# Tuning a minibinder against a DUF2293 protein

The target is a DUF2293 domain-containing protein from Daldinia, and the sequence shown may be a single domain of it.

Target sequence: MPKGYQFVRRGNGYITRNCRKQAHLEGHAVYVVTSAHTKTGIRVPTSIYLEVLENYHKTKDARAQDVRRKDMRLETNLRNSILSLFPQIPAEDITEVIEQTMKKNSGRVGRTRKLDIADKTRLAIRAHIRHRHTDYDKLLEQGVLRDEARKRVGLKVDRIVWEWGGGQWRTHVQNGCPK

Starting design: DNMSVDEAIDKIREYAEQGTLTREKAKDILRDFKEDDVALDIFLRVLSKYLSPEEIEEVMKLLYN

Modelled complex:
Amino acid sequence: MPKGYQFVRRGNGYITRNCRKQAHLEGHAVYVVTSAHTKTGIRVPTSIYLEVLENYHKTKDARAQDVRRKDMRLETNLRNSILSLFPQIPAEDITEVIEQTMKKNSGRVGRTRKLDIADKTRLAIRAHIRHRHTDYDKLLEQGVLRDEARKRVGLKVDRIVWEWGGGQWRTHVQNGCPK
Amino acid sequence: DNMSVDEAIDKIREYAEQGTLTREKAKDILRDFKEDDVALDIFLRVLSKYLSPEEIEEVMKLLYN
């Protein structure tokens, strides 16, 4: 262990991320620690770790509140986008799409800034249909490769997307889906 | 350890812009997302700008087999 360095165990994304960020900004090396091909943590200057840890505790409640506020805003935006793009979607499917988008991977996809809300909605709807309204999961259980399984159910997914979006495709053929 | 979707997209673009994007690097980036269908869809769209369909099929095989 380099002199003046502190081991920071994996598990707290705020601490790990901010330690790396601050070390980089100050021109200090960050050492990744691995055991049996698994990253177990990092080593950063002790002063950086202590400052980040202090800020973690000082801001913990505010950061949790910010996450909750962002999640509520995302849920509202997603619901409105679903209703706008898919006016014929059944209500129970709306609930399931929102739950899946907000729950899985702590909202990792839902928080991306690389896609607008309409694109997020279309992808979430397609994934939902694939799992709940096709044999996709059964195909995967039978050992069908994911790419092949996606191809086999694609027409059914496209048909349901078209049905739920009724009237939406009058001017731009995104799926002029035949049966 | 938990790379965000945005960070993964940026990494793919960085490798592609540097001319160093390989099927193994794409597989490594996608590994943490293999169970997230929506994330996978996003990454396949991004990869299609830089990799051929055949290369993408190989990435999928490496990822799941």

The design is a helical minibinder of 65 residues. All structures here are computed, and every gain or loss in binding is a prediction that no measurement has confirmed.

The binder sits against a largely basic surface. On its first helix, V5, D6, I9 and D10 meet the target loop running from R108 to K114. On its third helix, D37 and D41 form salt bridges with target R130 and R150, while V38 and I42 lie against hydrophobic target residues, including L123. Binder M60 and Y64, on the fourth helix, rest against target R146.

Each variant is compared with the baseline, the best design so far, which is initially the starting design. Mutated positions always belong to the binder.

## D to E at position 1, D to S at position 6, D to L at position 36

This variant, with two mutations in loops and one in the first helix, ranks worse and is set aside. In the baseline, D1 forms a salt bridge with target R10, and D36 only grazes the target. D6 hydrogen-bonds to target T112 and the backbone of R113, and lies against K114. Serine may be too short to keep these bonds, but the variant cannot be placed reliably, and the three mutations cannot be judged separately.

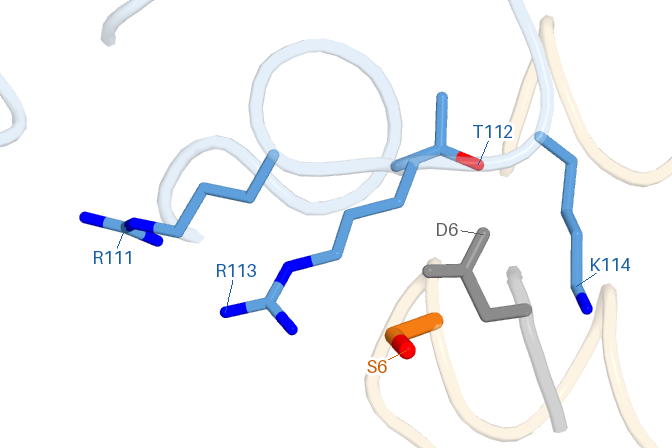
D to S at position 6, with the variant overlaid on the baseline pose near target R111 to K114; the old side chain is gray, the new one orange and the target residues blue. Each close-up shows one of several predicted models, with close polar atoms joined by dashes; the discussion ignores those that don't recur across predictions.

## D to P at position 6

Proline alone at this first-helix position is predicted to bind worse, so the baseline stays. No dependable pose emerges. Proline has no side-chain oxygen to accept hydrogen bonds from target T112 or the R113 backbone, which suggests that the aspartate helps locate the helix on this loop. Proline may also disturb the helix itself.

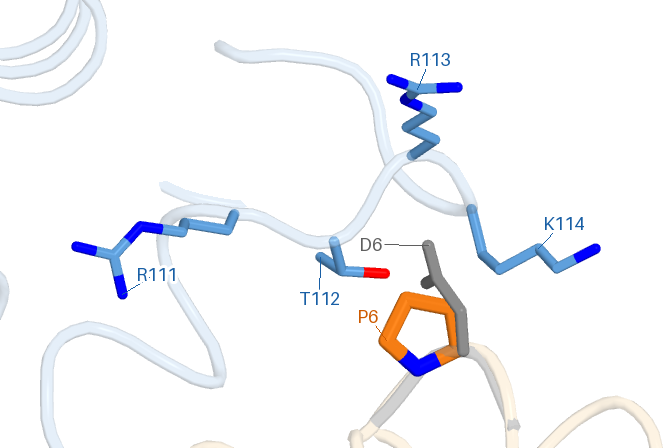
D to P at position 6, overlaid on the baseline pose beside target R111 to K114.

## D to E at position 10

Lengthening this first-helix acid leaves the rank about the same, and D10 is retained. Both residues form a salt bridge with target K114. The long, flexible lysine can probably follow the carboxylate as it moves.

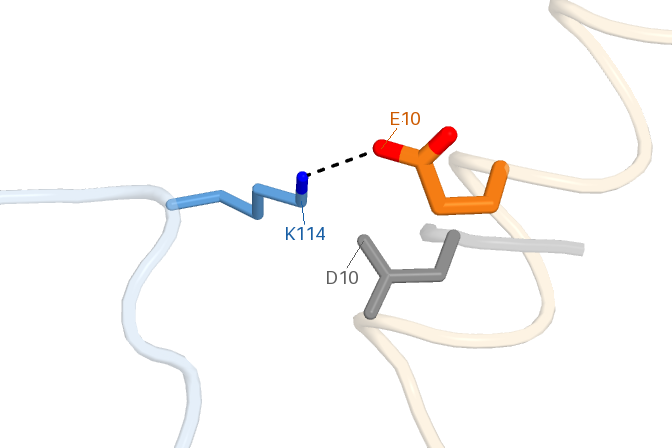
D to E at position 10, shown with target K114.

## V to Q at position 38

Glutamine at this third-helix position is predicted to bind far better, and the variant becomes the baseline. Valine offered only nonpolar contact with target V109 and L123. Glutamine stays against V109 and adds a hydrogen bond to its backbone, a natural use for an amide beside a loop with exposed peptide groups.

The pose also shifts. Binder R13 now hydrogen-bonds to the backbone of target K114, while binder K34 and E35 engage target R146 through a backbone hydrogen bond and a salt bridge, respectively. Binder V5 leaves target V109 and T112, and binder D37 gives up target R130. The gain may owe as much to this reseating as to the glutamine's own bond.

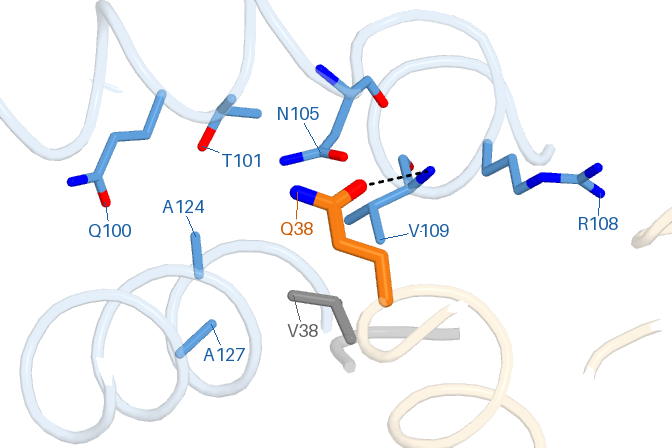
V to Q at position 38, among target residues including T101, N105, R108 and V109.

## A to S at position 39

This small addition to the third helix is strongly disfavored by the calculation and is dropped. Alanine only brushes target R108, whereas serine settles against V109, and the pose moves again. Some contacts appear, including a restored salt bridge from binder D37 to target R130. However, binder R13, E35 and V5 lose their links to target K114, R146 and R108, respectively. The hydroxyl seems to unsettle the whole arrangement, so even a residue with little contact can matter.

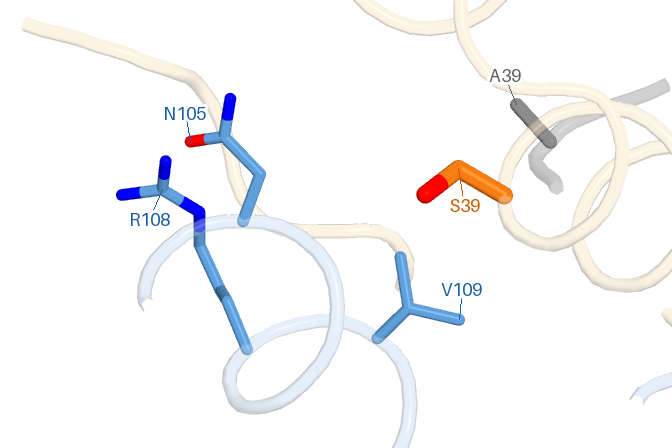
A to S at position 39, shown with target N105, R108 and V109.

## D to N at position 1

Neutralizing the first side chain is a tie by the score, and the baseline is unchanged. In the current pose D1 merely skims target R10 and K39, and asparagine makes no lasting contact. There is apparently little here to lose.

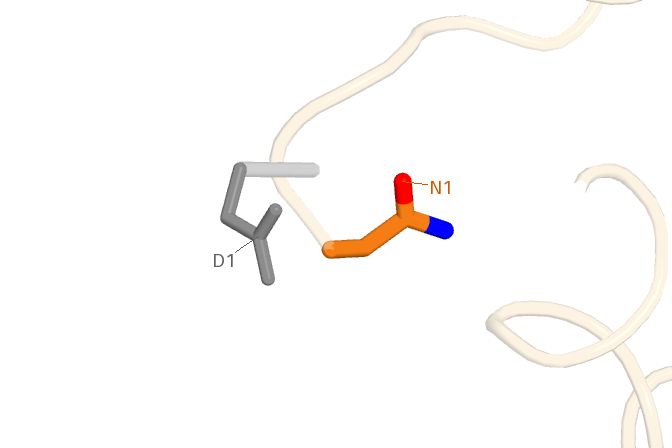
D to N at position 1, with the old binder overlaid on the new pose and no target residue near enough to draw.

## D to N at position 1, D to E at position 6, D to N at position 37

These three conservative mutations together rank far worse, and none is kept. The variant has no trustworthy pose. Since N1 was harmless alone, suspicion falls on the other two. Glutamate may overreach the bonds that D6 makes with the target loop. D37, on the third helix, forms salt bridges with target R146 and R150 and a hydrogen bond with Y136, and asparagine lacks the charge for those bridges.

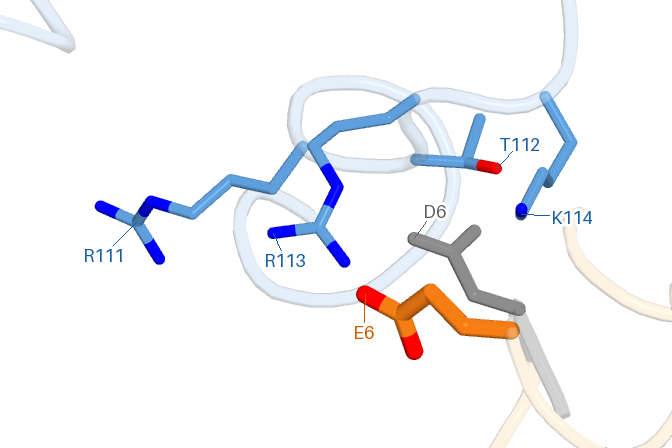
D to E at position 6, overlaid on the baseline pose next to target R111 to K114.

## D to S at position 37

Serine here, with no other mutation, is predicted to bind far worse, so D37 remains. The calculation finds no convincing placement for the binder. Serine is neutral and shorter than aspartate, making it a poor partner for the target's cluster of Y136, R146 and R150. This single mutation is direct evidence that the modelled interface depends on D37.

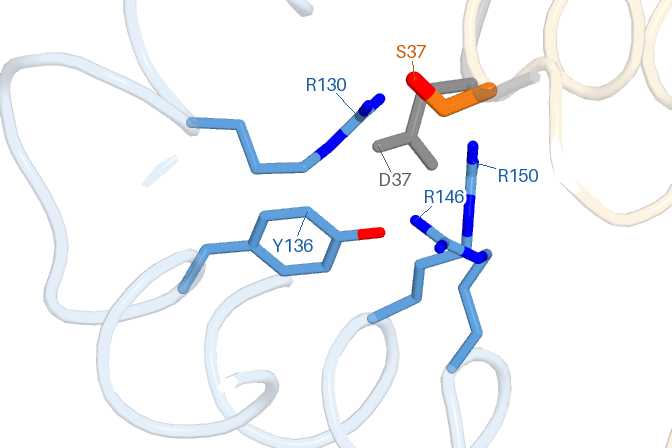
D to S at position 37, overlaid on the baseline pose with target R130, Y136, R146 and R150.

## E to Q at position 35

Swapping this loop acid for its amide ranks about level with the baseline and is not adopted. The salt bridge with target R146 becomes a hydrogen bond to the same residue. A polar partner appears to be enough here, perhaps because binder D37 already offers that arginine a negative charge.

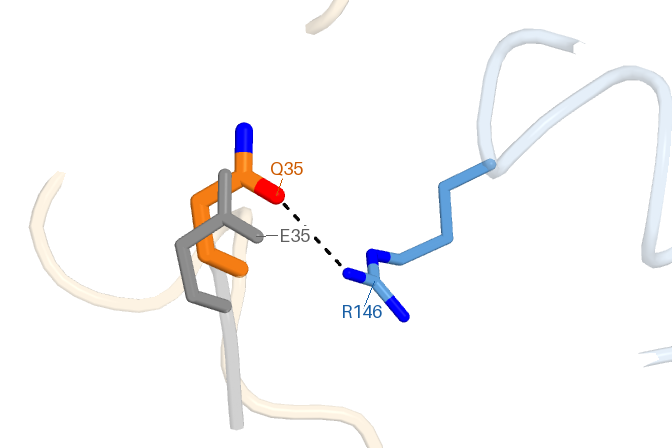
E to Q at position 35, shown with target R146.

## E to Q at position 35, R to E at position 45, M to R at position 60

This combination is inferior by the score and is discarded. On the third helix, R45 forms a salt bridge with target D119. Glutamate instead places like charges together, although it finds target R122, and binder K49 takes over the bridge to D119. On the fourth helix, methionine's contact with target D147 dwindles to a light touch with arginine.

Q35 now scarcely reaches target R146, and backbone-mediated hydrogen bonds involving binder K34, D37 and Q38 disappear. Repulsion at position 45 is a plausible contributor, but its effect is not isolated.

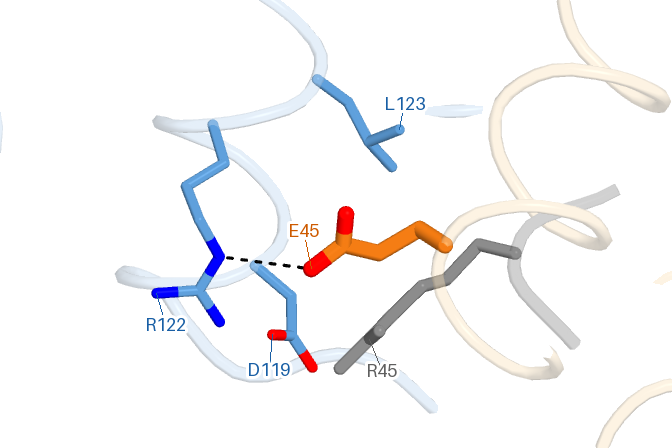
R to E at position 45, shown with target D119, R122 and L123.

## V to T at position 5, D to T at position 10, D to Y at position 37

With two threonines in the first helix and a tyrosine in the third, the variant ranks far worse, leaving the baseline in place. Its pose is too uncertain to read. The mutations alter the contact of V5 with target R108 and remove the charges that D10 offers to target K114 and D37 to R146 and R150. Given the serine result, losing D37 could be enough, though the threonines may contribute.

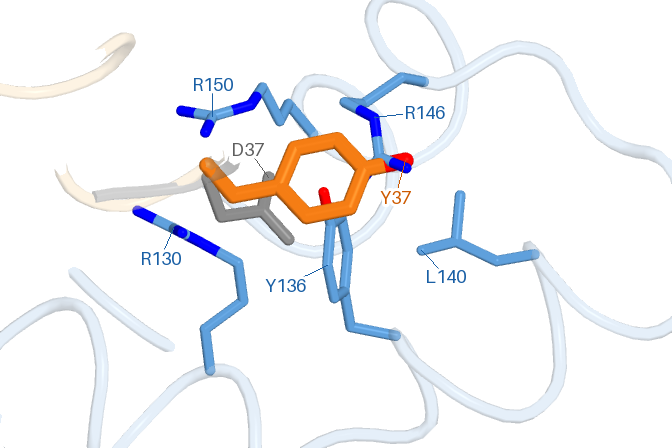
D to Y at position 37, overlaid on the baseline pose amid target R130, Y136, L140, R146 and R150.

## R to E at position 13, E to Q at position 35, D to E at position 37

This trio is predicted to bind far worse and is not carried forward. Again, no reliable pose is found. Q35 was tolerated alone. Glutamate at position 13 cannot donate the hydrogen bond that arginine gives to the backbone of target K114. At position 37 it preserves the charge but extends the reach, so aspartate's exact length may matter. Either mutation could account for the loss.

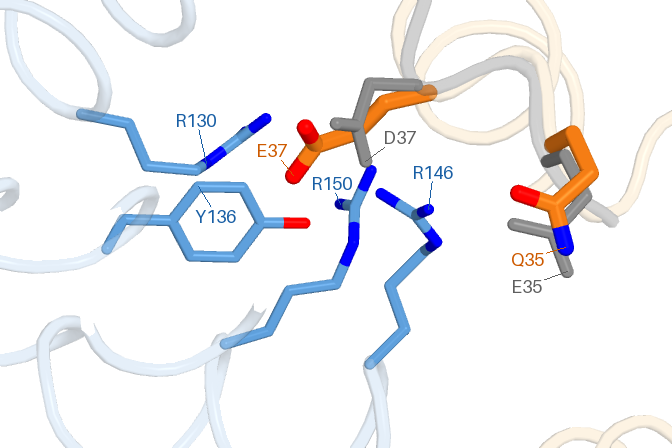
D to E at position 37 and E to Q at position 35, overlaid on the baseline pose with target R130, Y136, R146 and R150.

## F to L at position 43, R to Y at position 45, P to E at position 53

This variant is strongly favored by the calculation, and all three mutations enter the baseline. Arginine at position 45 paired with target D119 and touched L123. Tyrosine lies across L115, D119 and L123 and hydrogen-bonds to D119. Its ring and hydroxyl suit a patch where leucines flank an acid.

Positions 43 and 53, in the third and fourth helices, make no steady target contact before or after. Tyrosine is therefore the most visible explanation, but the others could act through the binder's fold, and none is tested alone. The gain comes despite lost contacts from binder V5 to target R108 and from binder I42 to target L115. Binder Q38 also loses its hydrogen bond to target V109, so that bond is apparently dispensable.

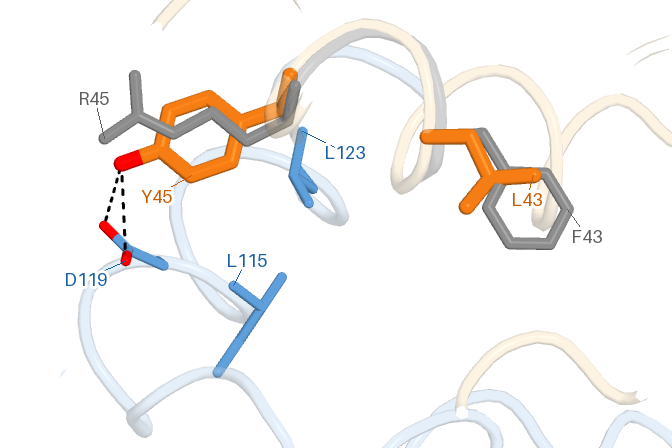
R to Y at position 45 and F to L at position 43, shown with target L115, D119 and L123.

## S to T at position 4, Q to P at position 38, Y to V at position 45

These mutations are far inferior by the score, and the baseline stands. No credible pose results. S4, in a loop, has no regular contact with the target. Proline removes the glutamine that now rests against target R111 and may strain the third helix. Valine is too short to span the tyrosine's patch and cannot hydrogen-bond to target D119. Their separate effects are unknown.

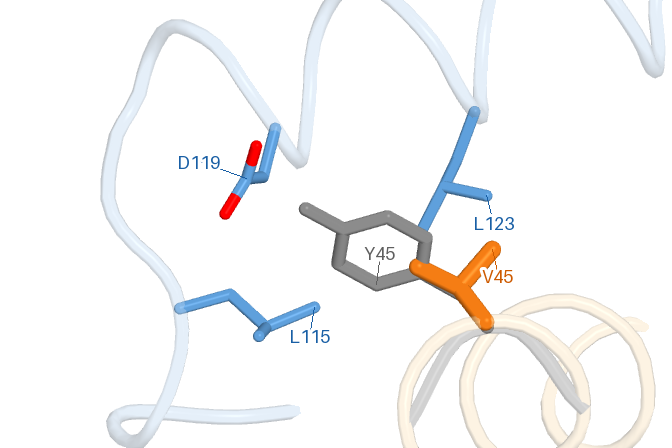
Y to V at position 45, overlaid on the baseline pose beside target L115, D119 and L123.

## D to G at position 6, E to D at position 35, K to N at position 61

This variant ranks worse and is not kept. D35 preserves the salt bridge with target R146, and position 61, on the fourth helix, stays at the fringe of target D147. The conspicuous change is at position 6, where glycine loses the hydrogen bonds to target T112 and R113 and only skirts K114. That is the likeliest cause, in keeping with the other replacements of D6.

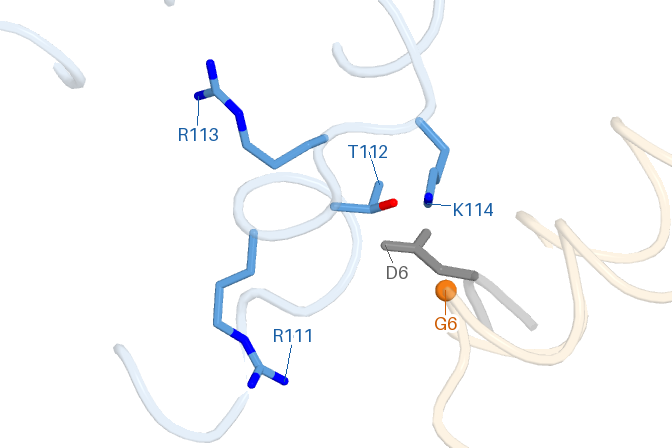
D to G at position 6, shown with target R111 to K114.

## The final design

The best design carries V to Q at position 38, F to L at position 43, R to Y at position 45 and P to E at position 53. It is predicted to bind far better than the start, with a confidently modelled interface.

Final sequence: DNMSVDEAIDKIREYAEQGTLTREKAKDILRDFKEDDQALDILLYVLSKYLSEEEIEEVMKLLYN

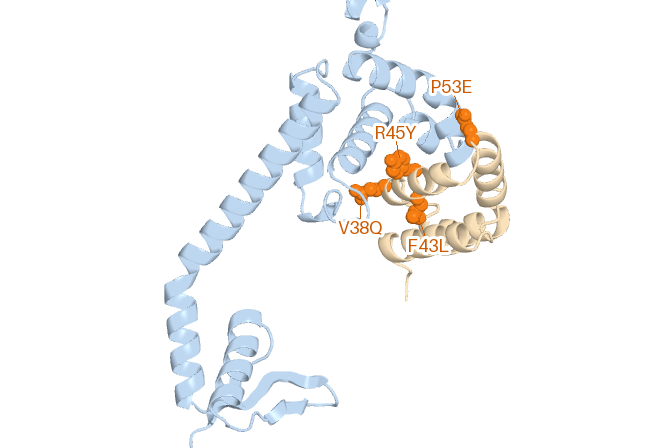
The whole final complex, with the target pale blue, the binder pale orange and the side chains that differ from the start as orange spheres.

## What this target wants from a binder

The predictions favor well-placed acids against the target's basic residues. Aspartate at binder position 37 engages target Y136, R146 and R150, supported by binder D41 against R130 and R150. Aspartate at position 6 holds the target loop at T112 and R113. Every variant replacing D6 or D37 ranks lower, though most also carry other mutations. There is more latitude at position 10, where either acid pairs with target K114, and at position 35, where glutamine can stand in for glutamate beside target R146.

On the third helix, the calculations prefer glutamine to valine at position 38, and alanine to serine at position 39. With the caveat that it arrived alongside two other mutations, they also favor tyrosine at position 45, covering target L115 and L123 while bonding to D119. Binder R13, M60 and Y64 add further contacts worth preserving.

The predictions argue against neutralizing or resizing D6 and D37, putting proline in the contacting helices, and placing an acid or a short hydrophobic side chain at position 45.